# Nanobody variants against a DUF4375 domain-containing protein

The target is a DUF4375 domain-containing protein from a Paenibacillus species.

Target sequence: MELTLNKRKHLLLDYINMNLPSEARAIFEQHVQNDQAAIQVYWQWKGLTLEAYMLMINGIHPVSDAGYSLGKRWDSFVRYATKEKQEMREAYRISYEEKEHWPEEDRFLTEYCEHFIEEAHRHFLESEAEGA

Starting nanobody: DVQLVESGGGLVQPGGSLRLSCAASGDYYDLIRSGWYRQAPGKQRELVATIDDDGSTNYADSVKGRFTISRDNAKNTVYLQMNSLRPEDTAVYYCNAILRKIPGFFRLYWGQGTLVTVSS

Co-folded model of the target and the binder:
């Protein structure tokens, strides 16, 4: 189990690194502390995006309790992934602009779910602003 | 990064007017929603007015007909026009904004607040 997970970890790191434009990769290397942190960012993104996909196919509206929960976790995820630094946000923007070169599954999930995720995130933030 | 800076607060007599400004500076794609909130001493912060990216507005009942929220997208500024001010409008006024920072990510920002005192 441990050896299999370590082998799959290596493949995932290669996948992540190969799909980054060199300018974005240089920035990520400065700010991402280790391989585990990079893998955690990818899996959190994948889990949240698959959750969005499942909500969409089940007809759940992003302005809902489930959308609020997704939006809250999405907010925490992006703050974690960007380190709340402008140059990290720029690196993610550069990567996003090259998404047609991503593996097909990840590009599809991003394109298919992004409006739902944005609406869910907006719902959380609007609720946060009013309840604060 | 992004900063929200409120201005326009001060001392005004009852029945007077003030215009608050909330200027956003920094890098972002667009403003999704902005609002004004206020907190009087010893009270909870309360909503005053909001304005969305489609121009829709919402007001607290206590300010309807007296306050108007608006925005100037060219100047990245949101305004609160406050007319017919009353002593109970005395508070620290805070603006906030939900801004799109990158595709897929909005962020909520708050200003530091500006004091409005309505007193003889």
């Amino acid at each position: 189990m441990e050896l299999t997970l370590n082998k799959r970890k290596h493949l995932l790191l290669d996948y992540i690194n190969m799909n980054l434009p060199s300018e974005a990769r240089a920035i990520f290397e400065q700010h991402v502390q280790n391989d585990q942190a990079a893998i955690q960012v990818y899996w959190q993104w994948k889990g949240l995006t698959l959750e969005a996909y499942m909500l969409m196919i089940n007809g759940i509206h992003p302005v809902s309790d489930a959308g609020y929960s997704l939006g809250k976790r999405w907010d925490s995820f992006v703050r974690y992934a960007t380190k709340e630094k402008q140059e990290m946000r720029e690196a993610y923007r550069i990567s996003y602009e090259e998404k047609e070169h991503w593996p097909e599954e990840d590009r599809f999930l991003t394109e298919y779910c992004e409006h739902f995720i944005e609406e869910a995130h907006r719902h959380f933030l609007e609720s946060e602003a009013e309840g604060a | 990064d992004v900063q929200l800076v409120e201005s326009g607060g001060g001392l005004v007599q009852p029945g007077g007017s003030l215009r608050l400004s909330c200027a956003a500076s920094g890098d972002y794609y667009d403003l999704i929603r902005s609002g004004w909130y206020r907190q009087a001493p010893g009270k909870q912060r309360e909503l005053v007015a909001t304005i969305d990216d489609d121009g829709s507005t919402n007001y607290a009942d206590s300010v309807k007909g007296r306050f108007t929220i608006s925005r100037d997208n060219a100047k990245n500024t949101v305004y609160l026009q406050m007319n017919s001010l009353r002593p109970e409008d005395t508070a620290v006024y805070y603006c906030n904004a939900i801004l799109r920072k990158i595709p897929g990510f909005f962020r909520l920002y708050w200003g530091q607040g500006t004091l409005v005192t309505v007193s003889s």

All structures and changes in binding described here are computed predictions, not measurements.

## 1. F105->L

Once F105->L (numbering is sequential along each chain) is introduced into CDR3 of the starting design, the predicted interaction with the target weakens. The phenylalanine rests against target V78, and leucine keeps that contact while also reaching target R89. The contacts alone do not explain the loss, though a broad aromatic ring may fill this spot better than a smaller, branched side chain. The starting design remains the reference, the best design so far.

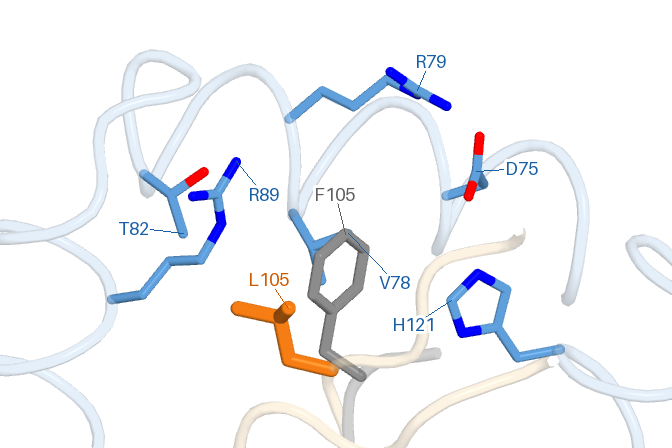
F105->L near target V78, T82 and R89, with the old side chain in gray, the new one in orange and target residues in blue. Only one of the repeated predictions is pictured each time, with dashes for its possible hydrogen bonds; only those that persist from model to model count as bonds in the text.

## 2. R107->W

For R107->W in CDR3, the model expects binding to fall sharply. The arginine forms a salt bridge with target E84, although it also lies near the positive charges of target R79 and R89. With tryptophan, the binder cannot be placed reliably. A bulky, rigid ring plausibly suits this charged patch less well than a flexible polar side chain, and the swap is dropped.

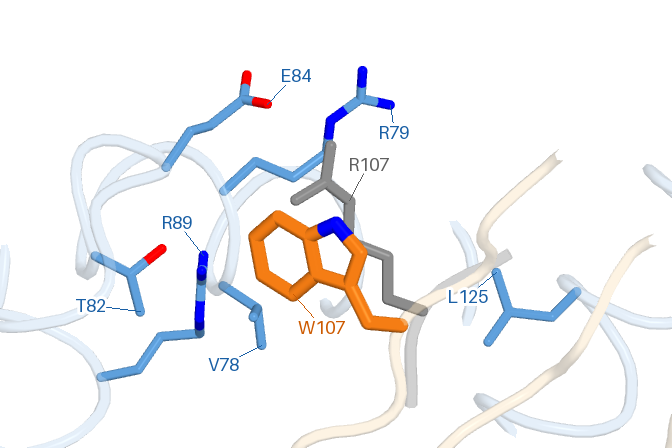
R107->W beside target R79, E84 and R89.

## 3. I32->Q + I98->A + L108->Y

The predicted affinity of the I32->Q + I98->A + L108->Y variant decreases. In the reference, CDR1 residue I32 lies against target R122. In CDR3, I98 covers target L125 and E126, and L108 meets target E128 and A129.

The variant has no dependable modelled pose. Making one aliphatic side chain polar, one smaller and one larger may spoil the fit along this helix, but no single swap can be blamed. None is kept.

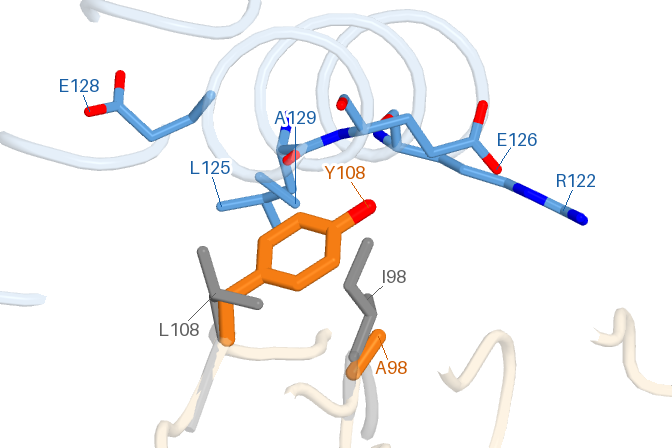
L108->Y and I98->A, laid onto the reference pose, with target L125, E126, E128 and A129.

## 4. I98->Y

Relative to the reference, I98->Y makes the modelled interaction much weaker. The compact CDR3 isoleucine sits against target L125 and E126, whereas the tyrosine variant yields no trustworthy arrangement of the complex. A likely reading is that there is too little room against the helix for a long aromatic side chain. Binder I98 stays.

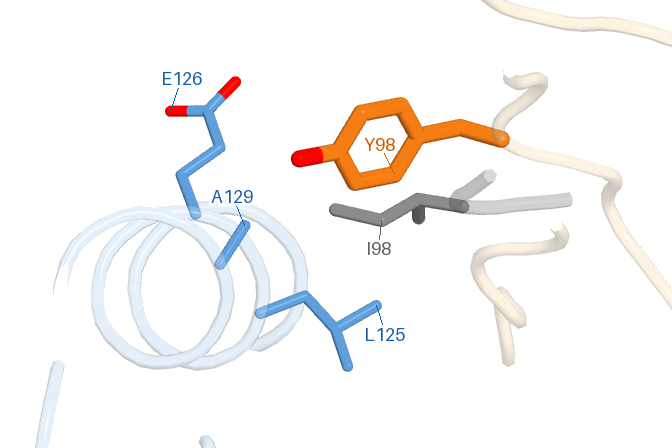
I98->Y facing target L125, E126 and A129.

## 5. D27->N + R100->M + P103->R

Once D27->N + R100->M + P103->R is introduced, the computed interaction weakens greatly. Beforehand, CDR1 residue D27 only grazes target Q86, while in CDR3, R100 pairs with target E118 and P103 leans on target Y96.

The new pose is too uncertain to read. Methionine cannot form the salt bridge, and arginine replaces a ring that stiffens the loop with a long, charged chain. Either could contribute, but the effects are not separated, and the reference is unchanged.

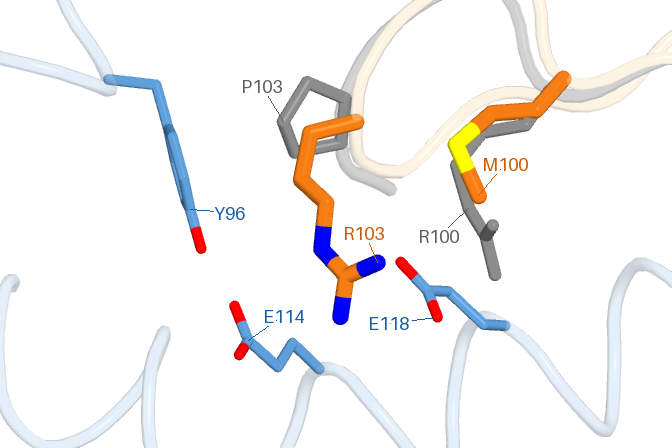
P103->R and R100->M with target Y96, E114 and E118.

## 6. G104->Q

For G104->Q in CDR3, the model expects binding to rise. Glycine makes backbone hydrogen bonds to target W74 and E118 but has no side chain to offer. Glutamine preserves those bonds and adds packing against target Y96 and E114. Nearby, binder I102 gains contact with target Y92 and R93.

The glycine apparently leaves usable space, and filling it may help seat the neighbouring part of the loop. This variant becomes the reference.

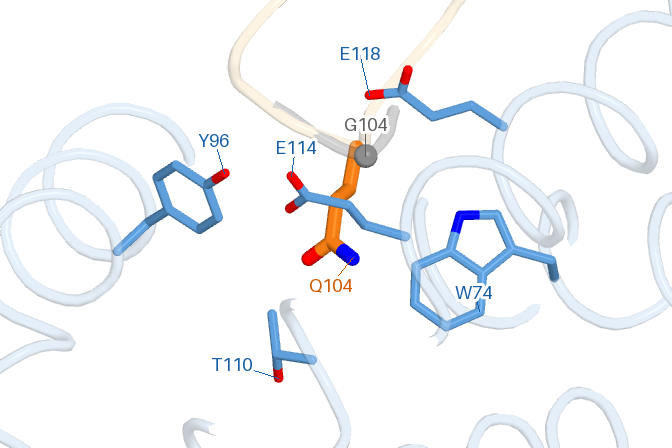
G104->Q among target W74, Y96, E114 and E118.

## 7. I32->V

The I32->V variant's predicted affinity decreases. Both side chains at this CDR1 position touch target R122, but valine is one carbon smaller and may cover less of the arginine's aliphatic stem. Elsewhere, binder F105 loses contact with target Y92, which suggests a shift in how the binder sits. Isoleucine is retained.

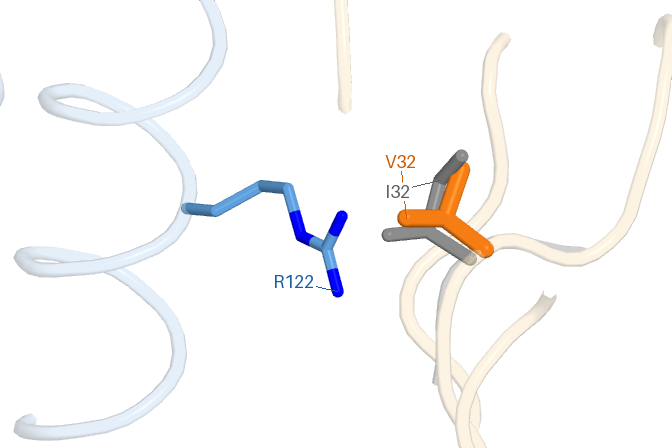
I32->V next to target R122.

## 8. K101->W

Relative to the reference, K101->W makes the predicted interaction weaker. The CDR3 lysine lies against target R89 despite their like charges, and tryptophan keeps the contact without the repulsion.

The surroundings change too. Binder P103 gains target E114, and binder Q104 gains packing with target W74 and a hydrogen bond to the backbone of target T110. However, binder Y29 leaves target R93, and binder I102 leaves target R89. Accommodating the large ring may cost more than removing the charge saves, and the swap is not kept.

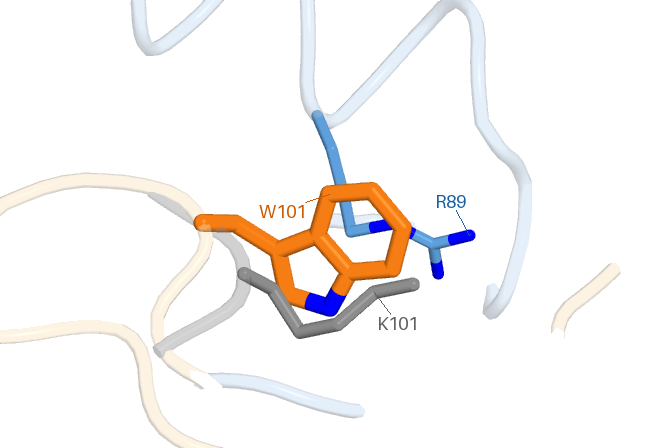
K101->W alongside target R89.

## 9. I32->E + F106->Y + R107->N

For I32->E + F106->Y + R107->N, the model expects binding to fall steeply. In CDR1, E32 still lies against target R122 and adds a salt bridge to it. In CDR3, Y106 keeps the phenylalanine's contacts with target E118, R122 and L125 but loses target H121. Binder N107 gives up the bridge to target E84 and the packing with target R79, and merely brushes target L125.

Binder D27 and Y29 also lose target Q86 and R93, which binder K101 and P103 pick up. The new salt bridge evidently does not rescue the combination, though the source of the loss is unresolved. The reference stands.

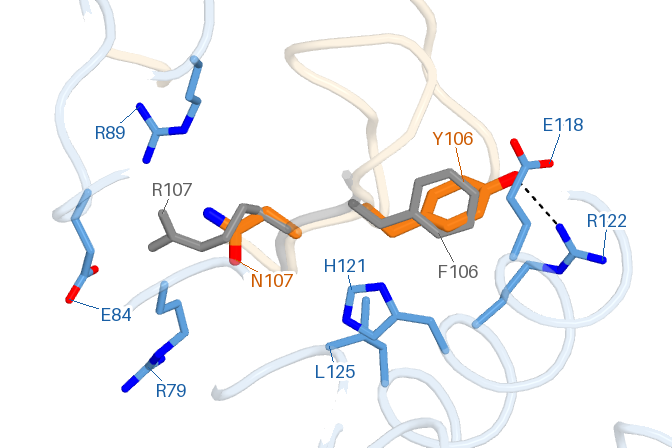
F106->Y and R107->N with target R79, E84, H121, R122 and L125.

## 10. I102->D

The computed affinity of the I102->D variant drops markedly. This CDR3 isoleucine nestles against target R89, Y92 and R93, and with aspartate the model finds no convincing pose. An acid might seem a good partner for these arginines, but their long stems and the tyrosine ring also offer nonpolar surface. A short carboxylate probably covers it poorly and is costly to remove from water. The swap is discarded.

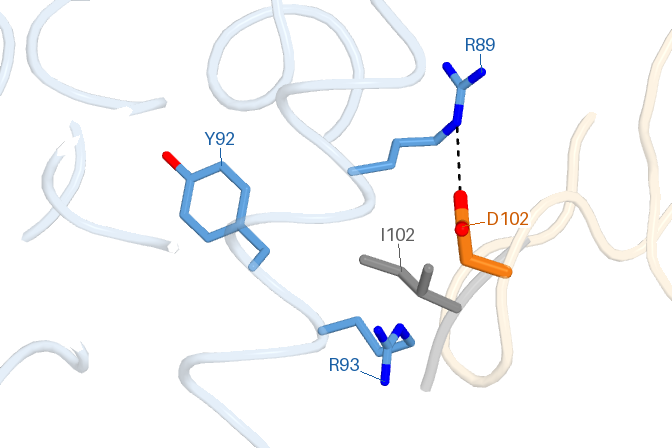
I102->D near target R89, Y92 and R93.

## 11. Q104->V

Relative to the reference, Q104->V makes the predicted interaction neither clearly stronger nor weaker. Valine retains the backbone hydrogen bonds to target W74 and E118 and the contact with target Y96. It trades packing with target E114 for packing with target W74, I117 and E118. This CDR3 site therefore seems to accept nonpolar as well as polar side chains. Without a clear gain, the reference keeps Q104.

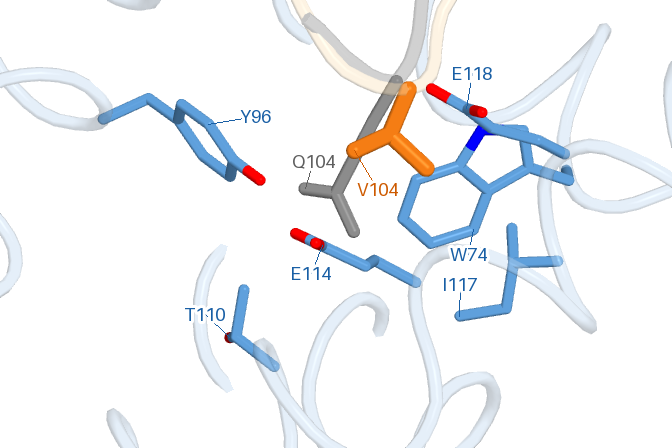
Q104->V among target W74, Y96, E114, I117 and E118.

## 12. F106->L

Once F106->L is introduced into CDR3, the modelled interaction strengthens. Leucine touches the same target residues as phenylalanine: E118, H121, R122 and L125. Binder D27 loses its hydrogen bond to target Q86, and binder Q104 loses its backbone bond to target E118, so the contacts do not account for the gain. The smaller side chain may simply settle more comfortably against the helix. The new reference carries G104->Q + F106->L.

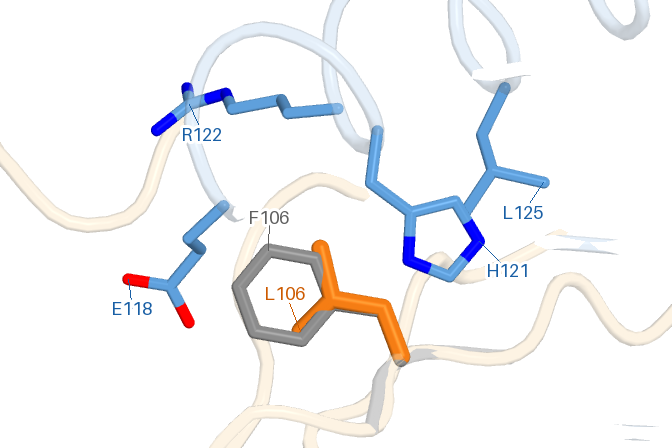
F106->L against target E118, H121, R122 and L125.

## 13. R33->N + R100->Q + K101->S

For R33->N + R100->Q + K101->S, the model expects binding to fall a long way. CDR1 residue R33 forms salt bridges with target E126 and E130, whereas asparagine offers only a hydrogen bond to target E126. In CDR3, Q100 likewise reduces the bridge with target E118 to a hydrogen bond, and S101 leaves target R89 and scarcely reaches target R93.

Binder Q104 gains target W74, but binder I32 and I98 lose target R122 and E126, respectively. Lost charge pairing along this acidic stretch is a plausible cause, although no swap is isolated. All are dropped.

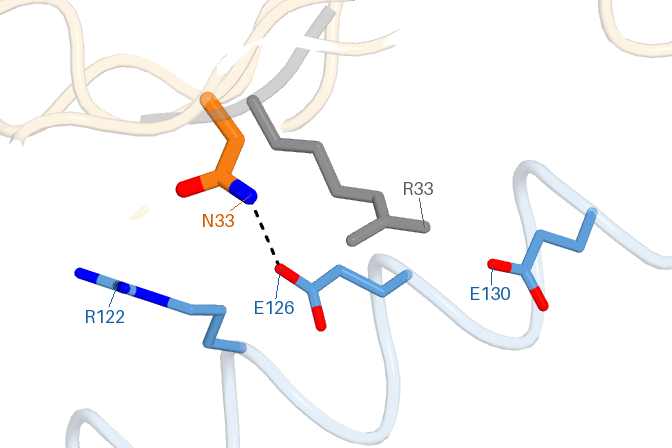
R33->N with target R122, E126 and E130.

## 14. R107->Q

The R107->Q variant's predicted affinity is roughly maintained. Glutamine at this CDR3 position gives up the salt bridge with target E84 and the packing with target R79. It also removes a positive charge from beside target R79 and R89, and hydrogen bonds to the latter.

Elsewhere, binder Y29 bonds to target R93, binder P103 moves from target Y96 to R93, and binder Q104 loses its backbone bond to target W74. Gains and losses appear to cancel, suggesting that the salt bridge is replaceable. The reference keeps R107.

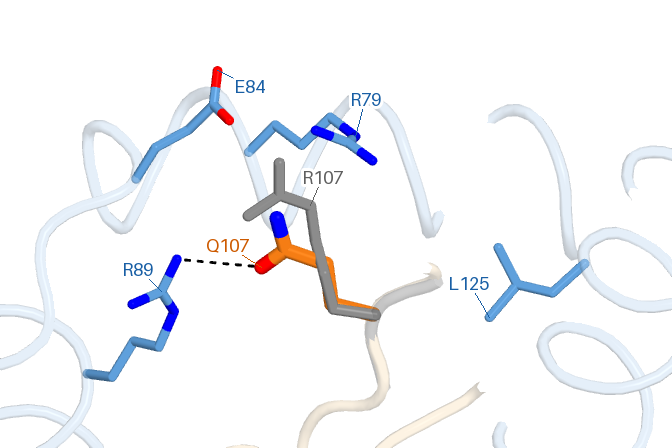
R107->Q near target R79, E84 and R89.

## 15. K101->L + I102->Q + Q104->L

Relative to the reference, K101->L + I102->Q + Q104->L makes the computed interaction stronger. All three swaps lie in CDR3. Binder L101 stays against target R89 without lysine's like charge. Binder Q102 loses target Y92 but still lies along target R89 and R93, adding a hydrogen bond to the R89 backbone.

Binder L104 exchanges packing with target Y96 for W74 and I117, both natural partners for leucine. It keeps target E114 and the backbone bond to target W74, and regains the one to target E118. Binder F105 and L108 pick up target R89 and E128, respectively, while binder Y29 loses target R93. Less repulsion and better nonpolar packing may both help, but the credit belongs to the set, which becomes the reference.

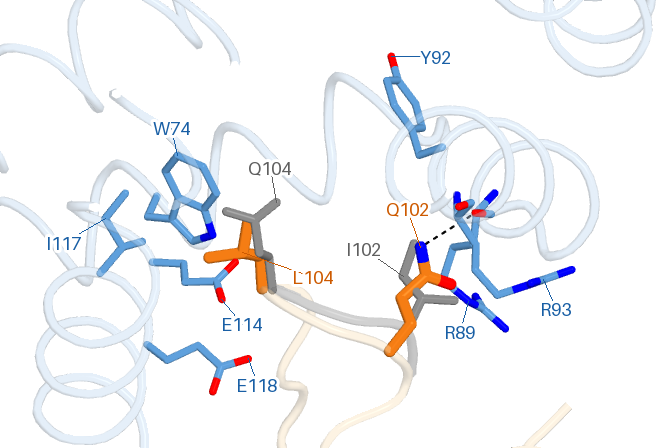
Q104->L and I102->Q with target W74, R89, R93, I117 and E118.

## 16. I32->V + R100->K + L104->I

Once I32->V + R100->K + L104->I is introduced, the predicted interaction weakens substantially. CDR1 residue V32 still touches target R122, CDR3 residue K100 preserves the salt bridge with target E118, and framework D1 gains one with target R89. Binder I104 stays against target W74 but loses its backbone bonds and its packing with target E114 and I117.

That site changes most, but it cannot take sole blame: I32->V is unfavorable alone in variant 7, and the lysine is never tested separately. The reference is retained.

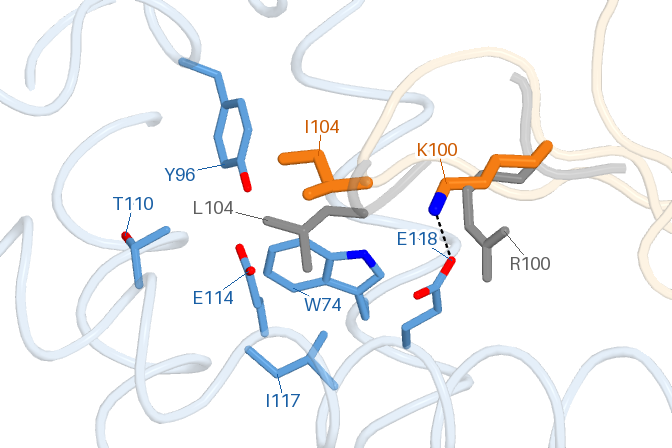
L104->I and R100->K with target W74, E114, I117 and E118.

## Best design

Variant 15 is the best overall and is predicted to bind far better than the starting nanobody. It carries K101->L + I102->Q + G104->L + F106->L.

Final sequence: DVQLVESGGGLVQPGGSLRLSCAASGDYYDLIRSGWYRQAPGKQRELVATIDDDGSTNYADSVKGRFTISRDNAKNTVYLQMNSLRPEDTAVYYCNAILRLQPLFLRLYWGQGTLVTVSS

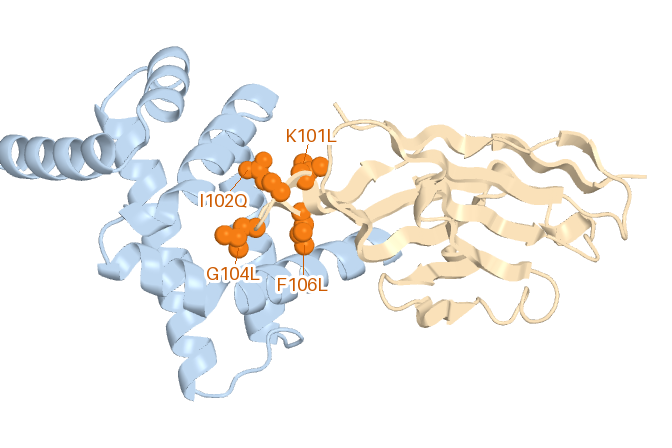
The whole final complex, with the target in pale blue, the binder in pale orange and side chains that differ from the start as orange spheres.

## What this target wants from a binder

The predictions favor a CDR3 that packs closely against the target's helices with mostly medium-sized side chains. Binder position 104 benefits from a side chain in the space near target W74, E114 and I117, with glutamine, valine and leucine all accommodated. Phenylalanine is preferred to leucine at binder position 105, beside target V78, while the reverse holds at 106, beside target H121 and L125. Near target R89 and R93, the uncharged binder residues L101 and Q102 do well in combination with L104.

The predictions also favor keeping binder I32 against target R122 and binder I98 against target L125 and E126. Charge pairs surround this packing: binder R33 with target E126 and E130, binder R100 with target E118, and the untested binder D52 and D53 with target R122. Those binder arginines look worth keeping, though the evidence comes only from combined swaps. Binder position 107 accepts arginine or glutamine.

The binder changes to avoid, by these predictions, are large aromatics at 98, 101 and 107, aspartate at 102, and trimming I32 to valine.